Side-chain substitutions in a minibinder against a Sphingomonas YdhG-like protein

The site on this target, a YdhG-like domain-containing protein from Sphingomonas, posed a problem of mixed chemistry. Its strands and loops presented arginines and acidic groups alongside hydrophobic side chains and exposed backbone. A binder had to cover the nonpolar surface without depriving nearby polar groups of partners.

Target sequence: MCGGTLSGDIAARLADARRLVRAAWPGAVERSLKRSEGQTFLYAASATGAAVLRLVVDPPNLILHFAEGVRLSDPLCLLQGEGRRGRYICLGSPRIRDDGDVSALIHAAVAGMEPGG

Starting design, an 83-residue minibinder: MKPRLAGIIQVKDEKGKLKYVIVAGNLPITDKNLPKLQEIIKKYKAKFLKIEDGFHYWEVETLDNAFDFITDLERLVAELNKQ

Co-folded model of the target and the binder:
């Protein structure tokens, strides 16, 4: 899906992506799961809440997942996937014009959260 | 109370085929929730791999199914935490 580099480029892009999510959603609680084969960062409203979005790191891929992505307004048609609920974007996609495109999707996901679940 | 953690790892099998492994920690599997869990497993064709260090591992064939599987798992656990 995402053609990519297996080198330090993915590490730098991960750092940028984590910074972008924190800027777009300052109240997010970030949790991580790391294994020798890959890493996922989870973002939720609380330490025990379900993830609203995830960064999935498994070189050469860096994927931003929106757990309820089917509900998101996506006027630029950036979201991928055919799942029942979730949608995702590949952060290396040439369809992404700048960081603002990604931030807009994050803001929409946060605005659409159900309080108390 | 332990935080829930659920992530997705891409792996290749011995033949180079891309697979998606879901790793879920602190998953409270009980007689009460087992039927719902089994429904979710069947819906996404998740294949149980192992339990290691308190984490359950499943294999799923597609990225779409992997993401929806993990989302349904977290929603099930969230329902249990409200009770």
């Amino acid at each position: 899906m995402c053609g990519g580099t297996l080198s330090g480029d993915i590490a730098a892009r991960l750092a940028d992506a984590r910074r972008l999510v924190r800027a777009a959603w300052p109240g997010a609680v970030e949790r991580s799961l790391k294994r020798s084969e890959g890493q996922t960062f989870l973002y939720a409203a609380s330490a025990t809440g379900a993830a609203v979005l995830r960064l999935v790191v498994d070189p050469p891929n860096l994927i931003l997942h929106f757990a309820e992505g089917v509900r998101l307004s996506d006027p630029l048609c950036l979201l991928q996937g055919e799942g029942r609920r979730g949608r995702y974007i590949c952060l290396g996609s040439p369809r992404i014009r700048d960081d603002g495109d990604v931030s807009a999707l994050i803001h929409a996901a946060v605005a659409g959260m159900e309080p108390g679940g | 109370m332990k935080p829930r953690l659920a992530g997705i790892i891409q792996v290749k099998d011995e033949k180079g085929k891309l697979k998606y492994v879901i790793v879920a920690g602190n998953l409270p599997i009980t007689d009460k929730n087992l039927p719902k869990l089994q429904e979710i497993i069947k819906k996404y064709k998740a294949k149980f791999l192992k339990i290691e260090d308190g984490f359950h591992y499943w294999e799923v064939e597609t990225l779409d199914n992997a993401f929806d599987f993990i989302t349904d798992l977290e929603r099930l656990v969230a329902e249990l935490n409200k009770q």

All structures were modeled, and the effects on binding are estimates that have not been tested experimentally. Each mutant was built from and compared with the working design, the best design up to that point. All mutations were in the binder.

1. The first mutant, F67V/D68N/E74V, altered the binder's second helix. Phe67 had packed against target Val56, Ile63, His65 and Tyr88. Asp68 had hydrogen-bonded to the backbone of target Arg84, Arg85 and Gly86, while Glu74 had engaged target Arg54 through a salt bridge and the Ala51 backbone through a hydrogen bond. Predicted affinity decreased sharply, and the mutant was discarded. The complex could not be modeled with confidence. Losing an aromatic ring and two negative charges together was probably too disruptive, but no single mutation could be blamed.

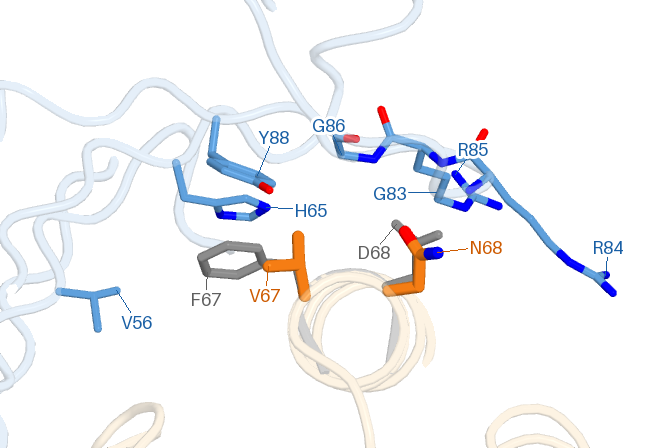
D68N and F67V overlaid on the earlier design's pose near target Val56, His65, Arg84, Arg85 and Tyr88, with old side chains in gray, new ones in orange and target residues in blue. In every panel, a dashed line is a polar contact in that particular model; the text follows the consensus of the predictions, so the two can differ.

2. R4V replaced an arginine in the binder's N-terminal loop that had hydrogen-bonded to the backbone of target Thr48. The mutant came out far ahead in the prediction and became the working design. Val4 only grazed target Arg31, but binder Pro3 now packed against target Thr48, and target Arg35 gained contact with binder Val23 and a salt bridge with binder Asp53. A few contacts elsewhere lapsed. The benefit seemed indirect: removing a long, positive side chain near target Arg31 may have let the binder settle more favorably.

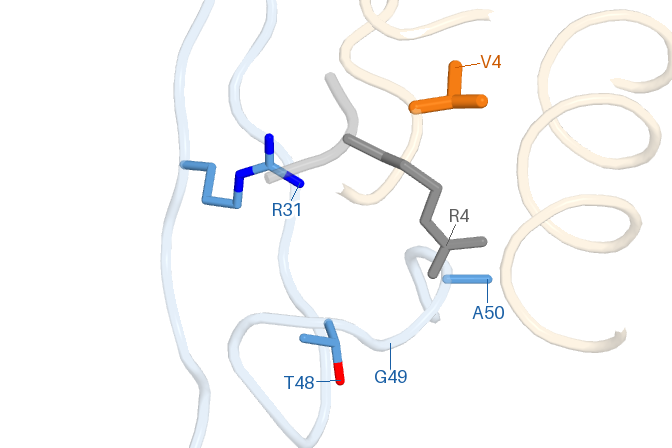
R4V beside target Arg31, Thr48, Gly49 and Ala50.

3. In the binder's fourth strand, F55I exchanged a ring that had rested on target Leu33 and Arg35. The result was a much poorer predicted binder, and Phe55 was retained. Ile55 scarcely reached Arg35, and the links from binder Gln10 to target Asp58 (a hydrogen bond) and from binder Asp53 to Arg35 were lost. Although also hydrophobic, isoleucine probably lacked the reach and flat face needed to cover both a leucine and an arginine.

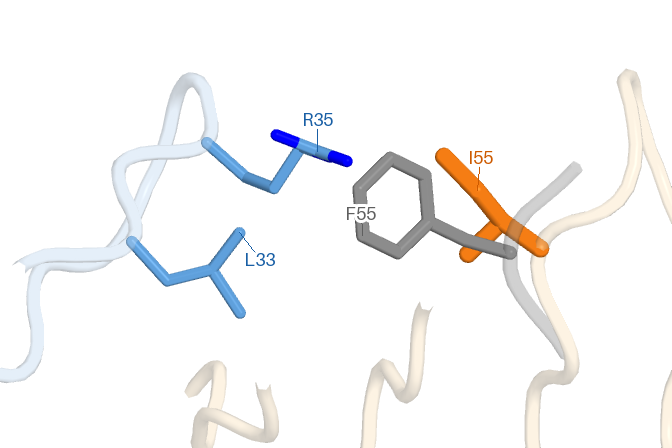
F55I with target Leu33 and Arg35.

4. D72E added one methylene to an acidic residue in the binder's second helix, which had formed a salt bridge with target Arg85. Predicted affinity fell steeply, so the aspartate stayed. Glu72 made no consistent contact with the target. Because the charge was unchanged, the result suggested that this ion pair depended on the exact placement of the carboxylate.

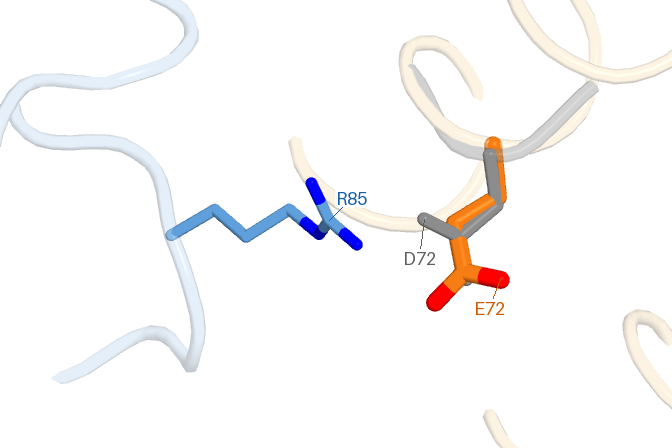
D72E with target Arg85.

5. I9F introduced a ring into the binder's first strand, where Ile9 had packed against target Arg35. This mutant was a better predicted binder and was carried forward. Phe9 kept that contact and extended to target Glu37 and Gly38, which Ile9 had touched before R4V. The broader side chain likely covered more of this stretch, where a glycine left the backbone accessible.

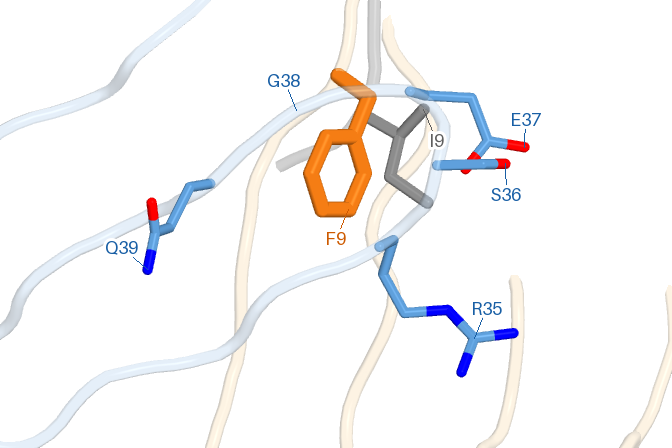
I9F alongside the target segment from Arg35 to Gln39.

6. Q10R changed the next binder residue, a glutamine that had packed against and hydrogen-bonded to target Asp58. Predicted affinity was essentially unchanged, and the mutation was not adopted. Arg10 preserved the packing and formed a salt bridge with Asp58. Trading one polar interaction for another may have offered little once the cost of desolvating the charges was paid.

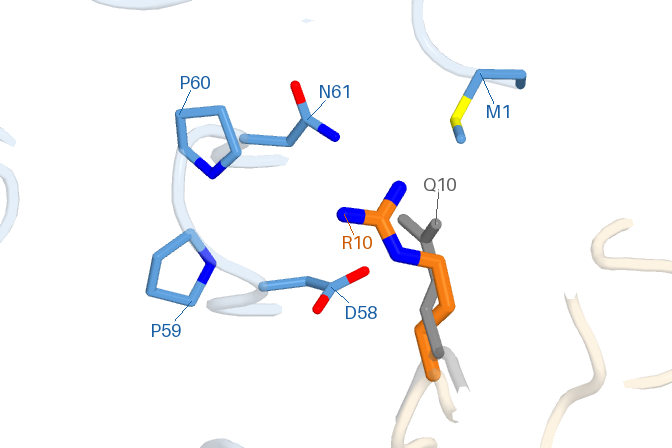
Q10R near target Met1, Asp58, Pro59 and Pro60.

7. A78L enlarged a residue late in the binder's second helix that had only brushed target Thr48 and Ala50. The mutant came out behind in the prediction and was set aside. Leu78 packed against Ala50, and the binder's first strand gained contacts, but binder Thr71 lost its hydrogen bond to target Arg54. The added bulk may have nudged the helix from its preferred position.

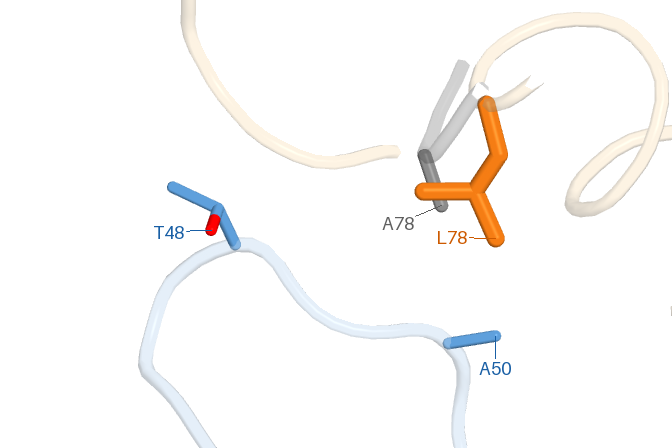
A78L facing target Thr48 and Ala50.

8. R75Y, also in the second helix, replaced a binder arginine that had formed a salt bridge with target Glu68 while lying close to the like charge of target Arg85. Predicted affinity increased, and the mutation joined R4V and I9F in the working design. Tyr75 hydrogen-bonded to Glu68 and packed against target Ala50, Glu68 and Arg85, while binder Phe55 picked up packing against target Arg35. Tyrosine plausibly relieved the repulsion and added contact area while still giving the glutamate a partner.

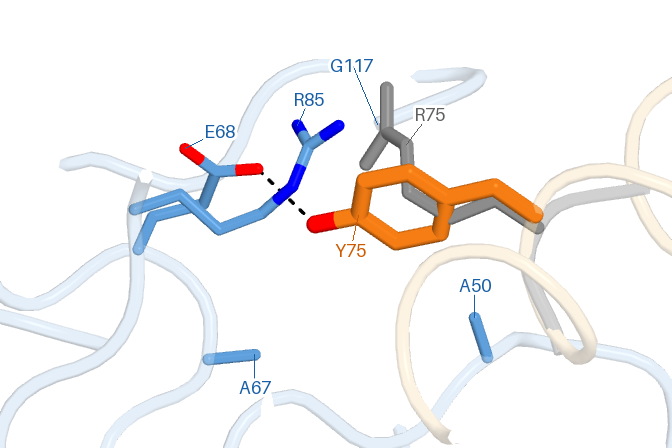
R75Y among target Ala50, Ala67, Glu68 and Arg85.

9. K43E reversed a charge in the binder's first helix, where Lys43 had packed against target Arg84. The mutant was a poorer predicted binder and was dropped. Glu43 did form a salt bridge with Arg84, but binder Tyr44 lost its packing on that residue. Hydrogen bonds from the binder's Val4 backbone to target Arg31 and from binder Thr71 to target Arg54 also disappeared. The new ion pair apparently did not compensate for these losses.

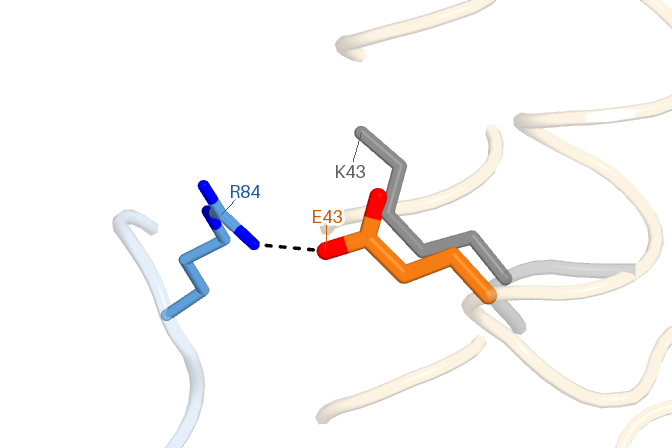
K43E with target Arg84.

10. E79Y altered a residue near the end of the binder's second helix that had no stable contact with the target. The mutant drew level in the prediction, and Glu79 was kept. Tyr79 likewise found no steady partner, probably because the position lay outside the interface. The salt bridge between binder Asp53 and target Arg35 lapsed without evident cost.

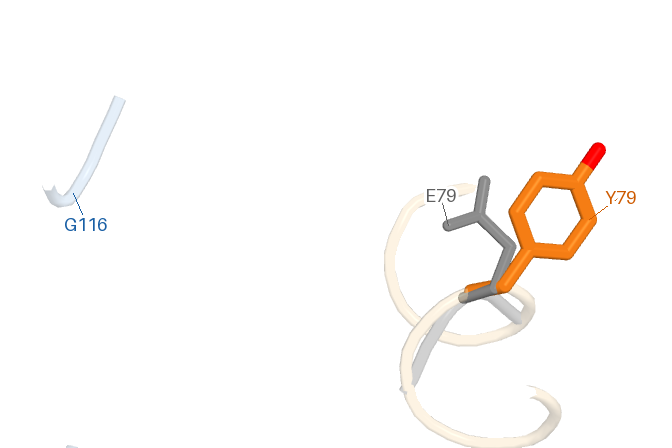
E79Y near target Gly116.

11. F67S placed a small polar side chain where binder Phe67 had lain against target Val56, Ile63, His65 and Tyr88. A large decrease in predicted affinity followed, and the mutant was rejected. Ser67 touched and hydrogen-bonded to His65 but reached none of the other three. Binder Tyr44 and Thr71 also lost interactions, while the N-terminal segment gained some. A hydrogen bond was probably a poor substitute for burying this largely nonpolar patch.

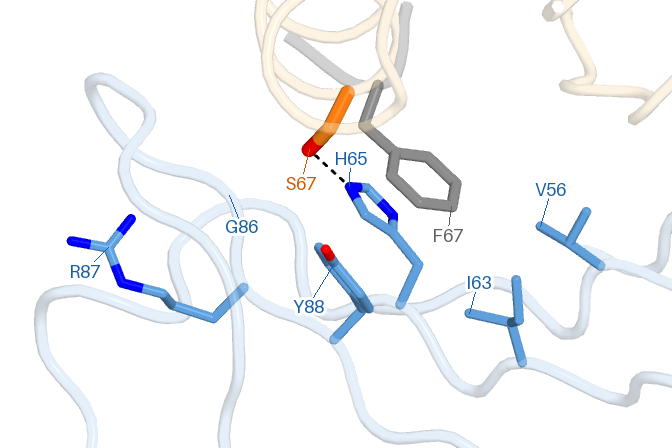
F67S against target Val56, Ile63, His65 and Tyr88.

12. P3A removed the proline ring that had packed against target Arg31 and Thr48 from the binder's N-terminal loop. Predicted affinity held about steady, and the working design stood. Ala3 still touched Thr48 and made a backbone hydrogen bond to Arg31, whereas target Arg35 lost its contacts with binder Asp53 and Phe55. The gains and losses may have roughly canceled.

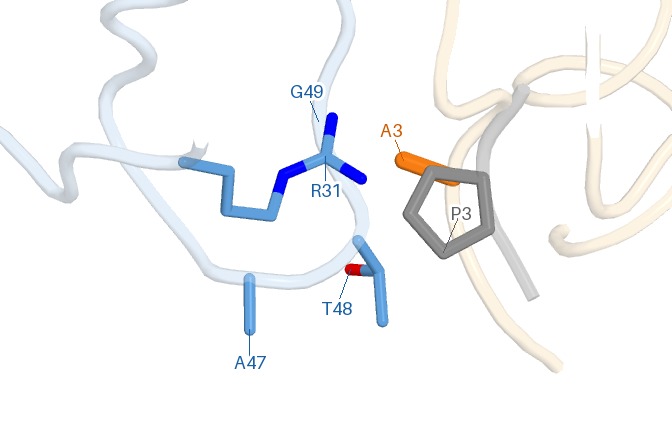
P3A beside target Arg31, Ala47, Thr48 and Gly49.

13. D31E lengthened a binder loop residue that had made no lasting target contact. The mutant was an equivalent predicted binder and was not taken further. Glu31 also stayed clear of the target, so the conservative exchange presumably had no interaction to affect.

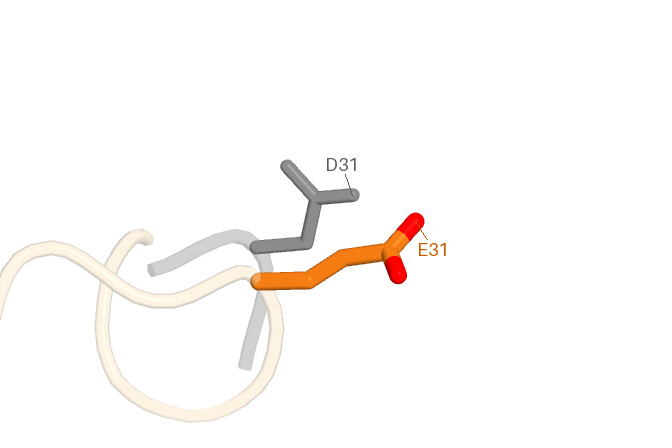
D31E, with no target residue close enough to be drawn.

14. Q10R was next made in the design carrying R4V/I9F/R75Y, in which binder Gln10 packed against target Asp58 without a hydrogen bond. Predicted affinity showed no real change, and the glutamine remained. Arg10 added a salt bridge with Asp58 and a hydrogen bond to the backbone of target Pro59, while binder Asp53 and Phe55 lost contact with target Arg35. The local gain was perhaps offset by these losses or by desolvation.

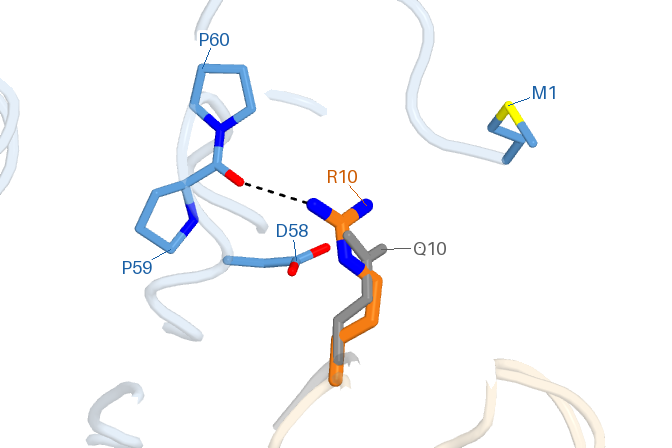
Q10R with target Met1, Asp58, Pro59 and Pro60.

15. F67H substituted an imidazole for the binder's phenyl ring on target Val56, Ile63, His65 and Tyr88. This mutant fell behind in the prediction and was not kept. His67 hydrogen-bonded to target Arg54 and His65 but packed only against His65. Binder Phe9 and Asp68 gained contacts, and Asp53 and Phe55 lost theirs with target Arg35. The penalty was milder than with serine, consistent with a need for both bulk and hydrophobicity here.

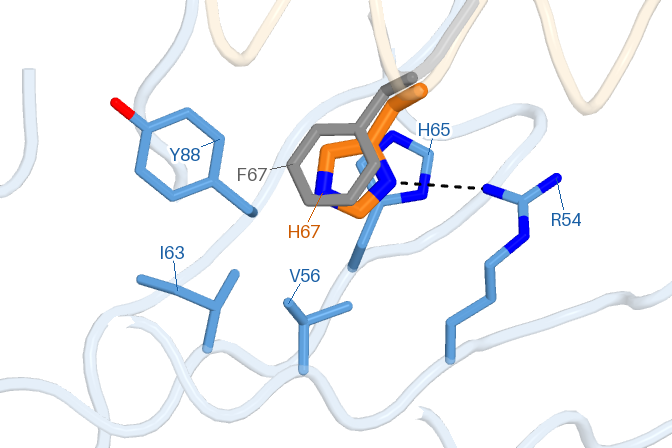
F67H among target Arg54, Val56, Ile63, His65 and Tyr88.

16. Q10R/E59L/I70M combined three mutations. Binder Gln10 had packed against target Asp58, Glu59 in the fourth strand had lacked a steady target partner, and Ile70 in the second helix had only skimmed target Arg54. Predicted affinity increased, and all three were adopted. Arg10 paired with Asp58 and hydrogen-bonded to the backbone of target Pro59, Met70 packed against Arg54, and binder Ile8 gained contact with target Val56. Leu59 stayed off the interface. Since Q10R alone had been neutral, the other mutations or the combination probably mattered. The flexible methionine was a plausible contributor, but its effect was not isolated.

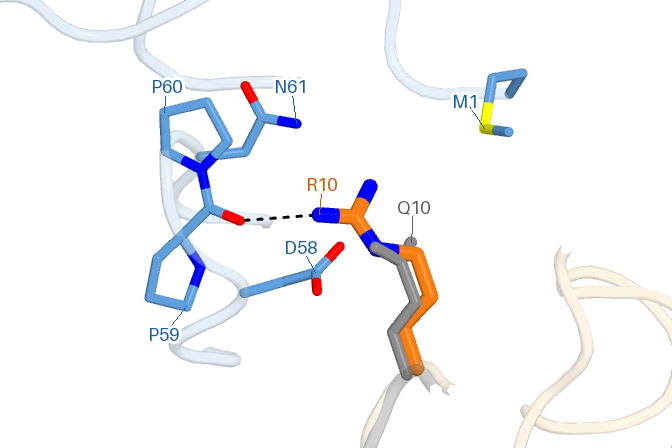
Q10R in the triple mutant, near target Met1, Asp58, Pro59 and Pro60.

The best design overall carried R4V/I9F/Q10R/E59L/I70M/R75Y. It was a far better predicted binder than the starting design, and its interface was modeled with confidence.

Final design: MKPVLAGIFRVKDEKGKLKYVIVAGNLPITDKNLPKLQEIIKKYKAKFLKIEDGFHYWLVETLDNAFDFMTDLEYLVAELNKQ

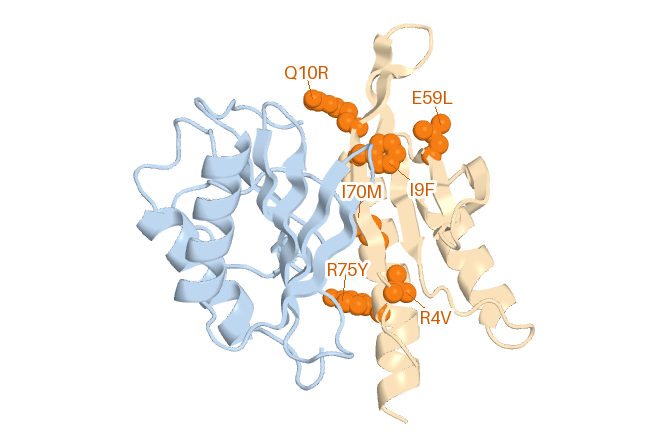
The final complex, with the target in pale blue, the binder in pale orange and side chains that differ from the start as orange spheres.

The predictions favored aromatic side chains at four binder positions: Phe67 on target Val56, Ile63, His65 and Tyr88; Phe55 on target Leu33 and Arg35; Phe9 near target Glu37; and Tyr75 between target Glu68 and Arg85. They also favored the short Asp72 opposite target Arg85, and valine over arginine at binder position 4.

The best model retained binder Asp68 against the target's Arg84–Gly86 backbone and a backbone hydrogen bond from binder Ile8 to target Thr40. It surrounded target Arg54 with binder Met70, Thr71 and Glu74, and paired binder Arg10 with target Asp58, although none of these was shown to help on its own. Binder positions 3, 31 and 79 tolerated the substitutions tried.

The predictions disfavored smaller or polar residues at binder position 67, isoleucine at 55, glutamate at 43 or 72, and leucine at 78. Overall, they favored close packing and well-placed charges, with fewer positive groups facing the target's arginines, over simply adding salt bridges or hydrogen bonds.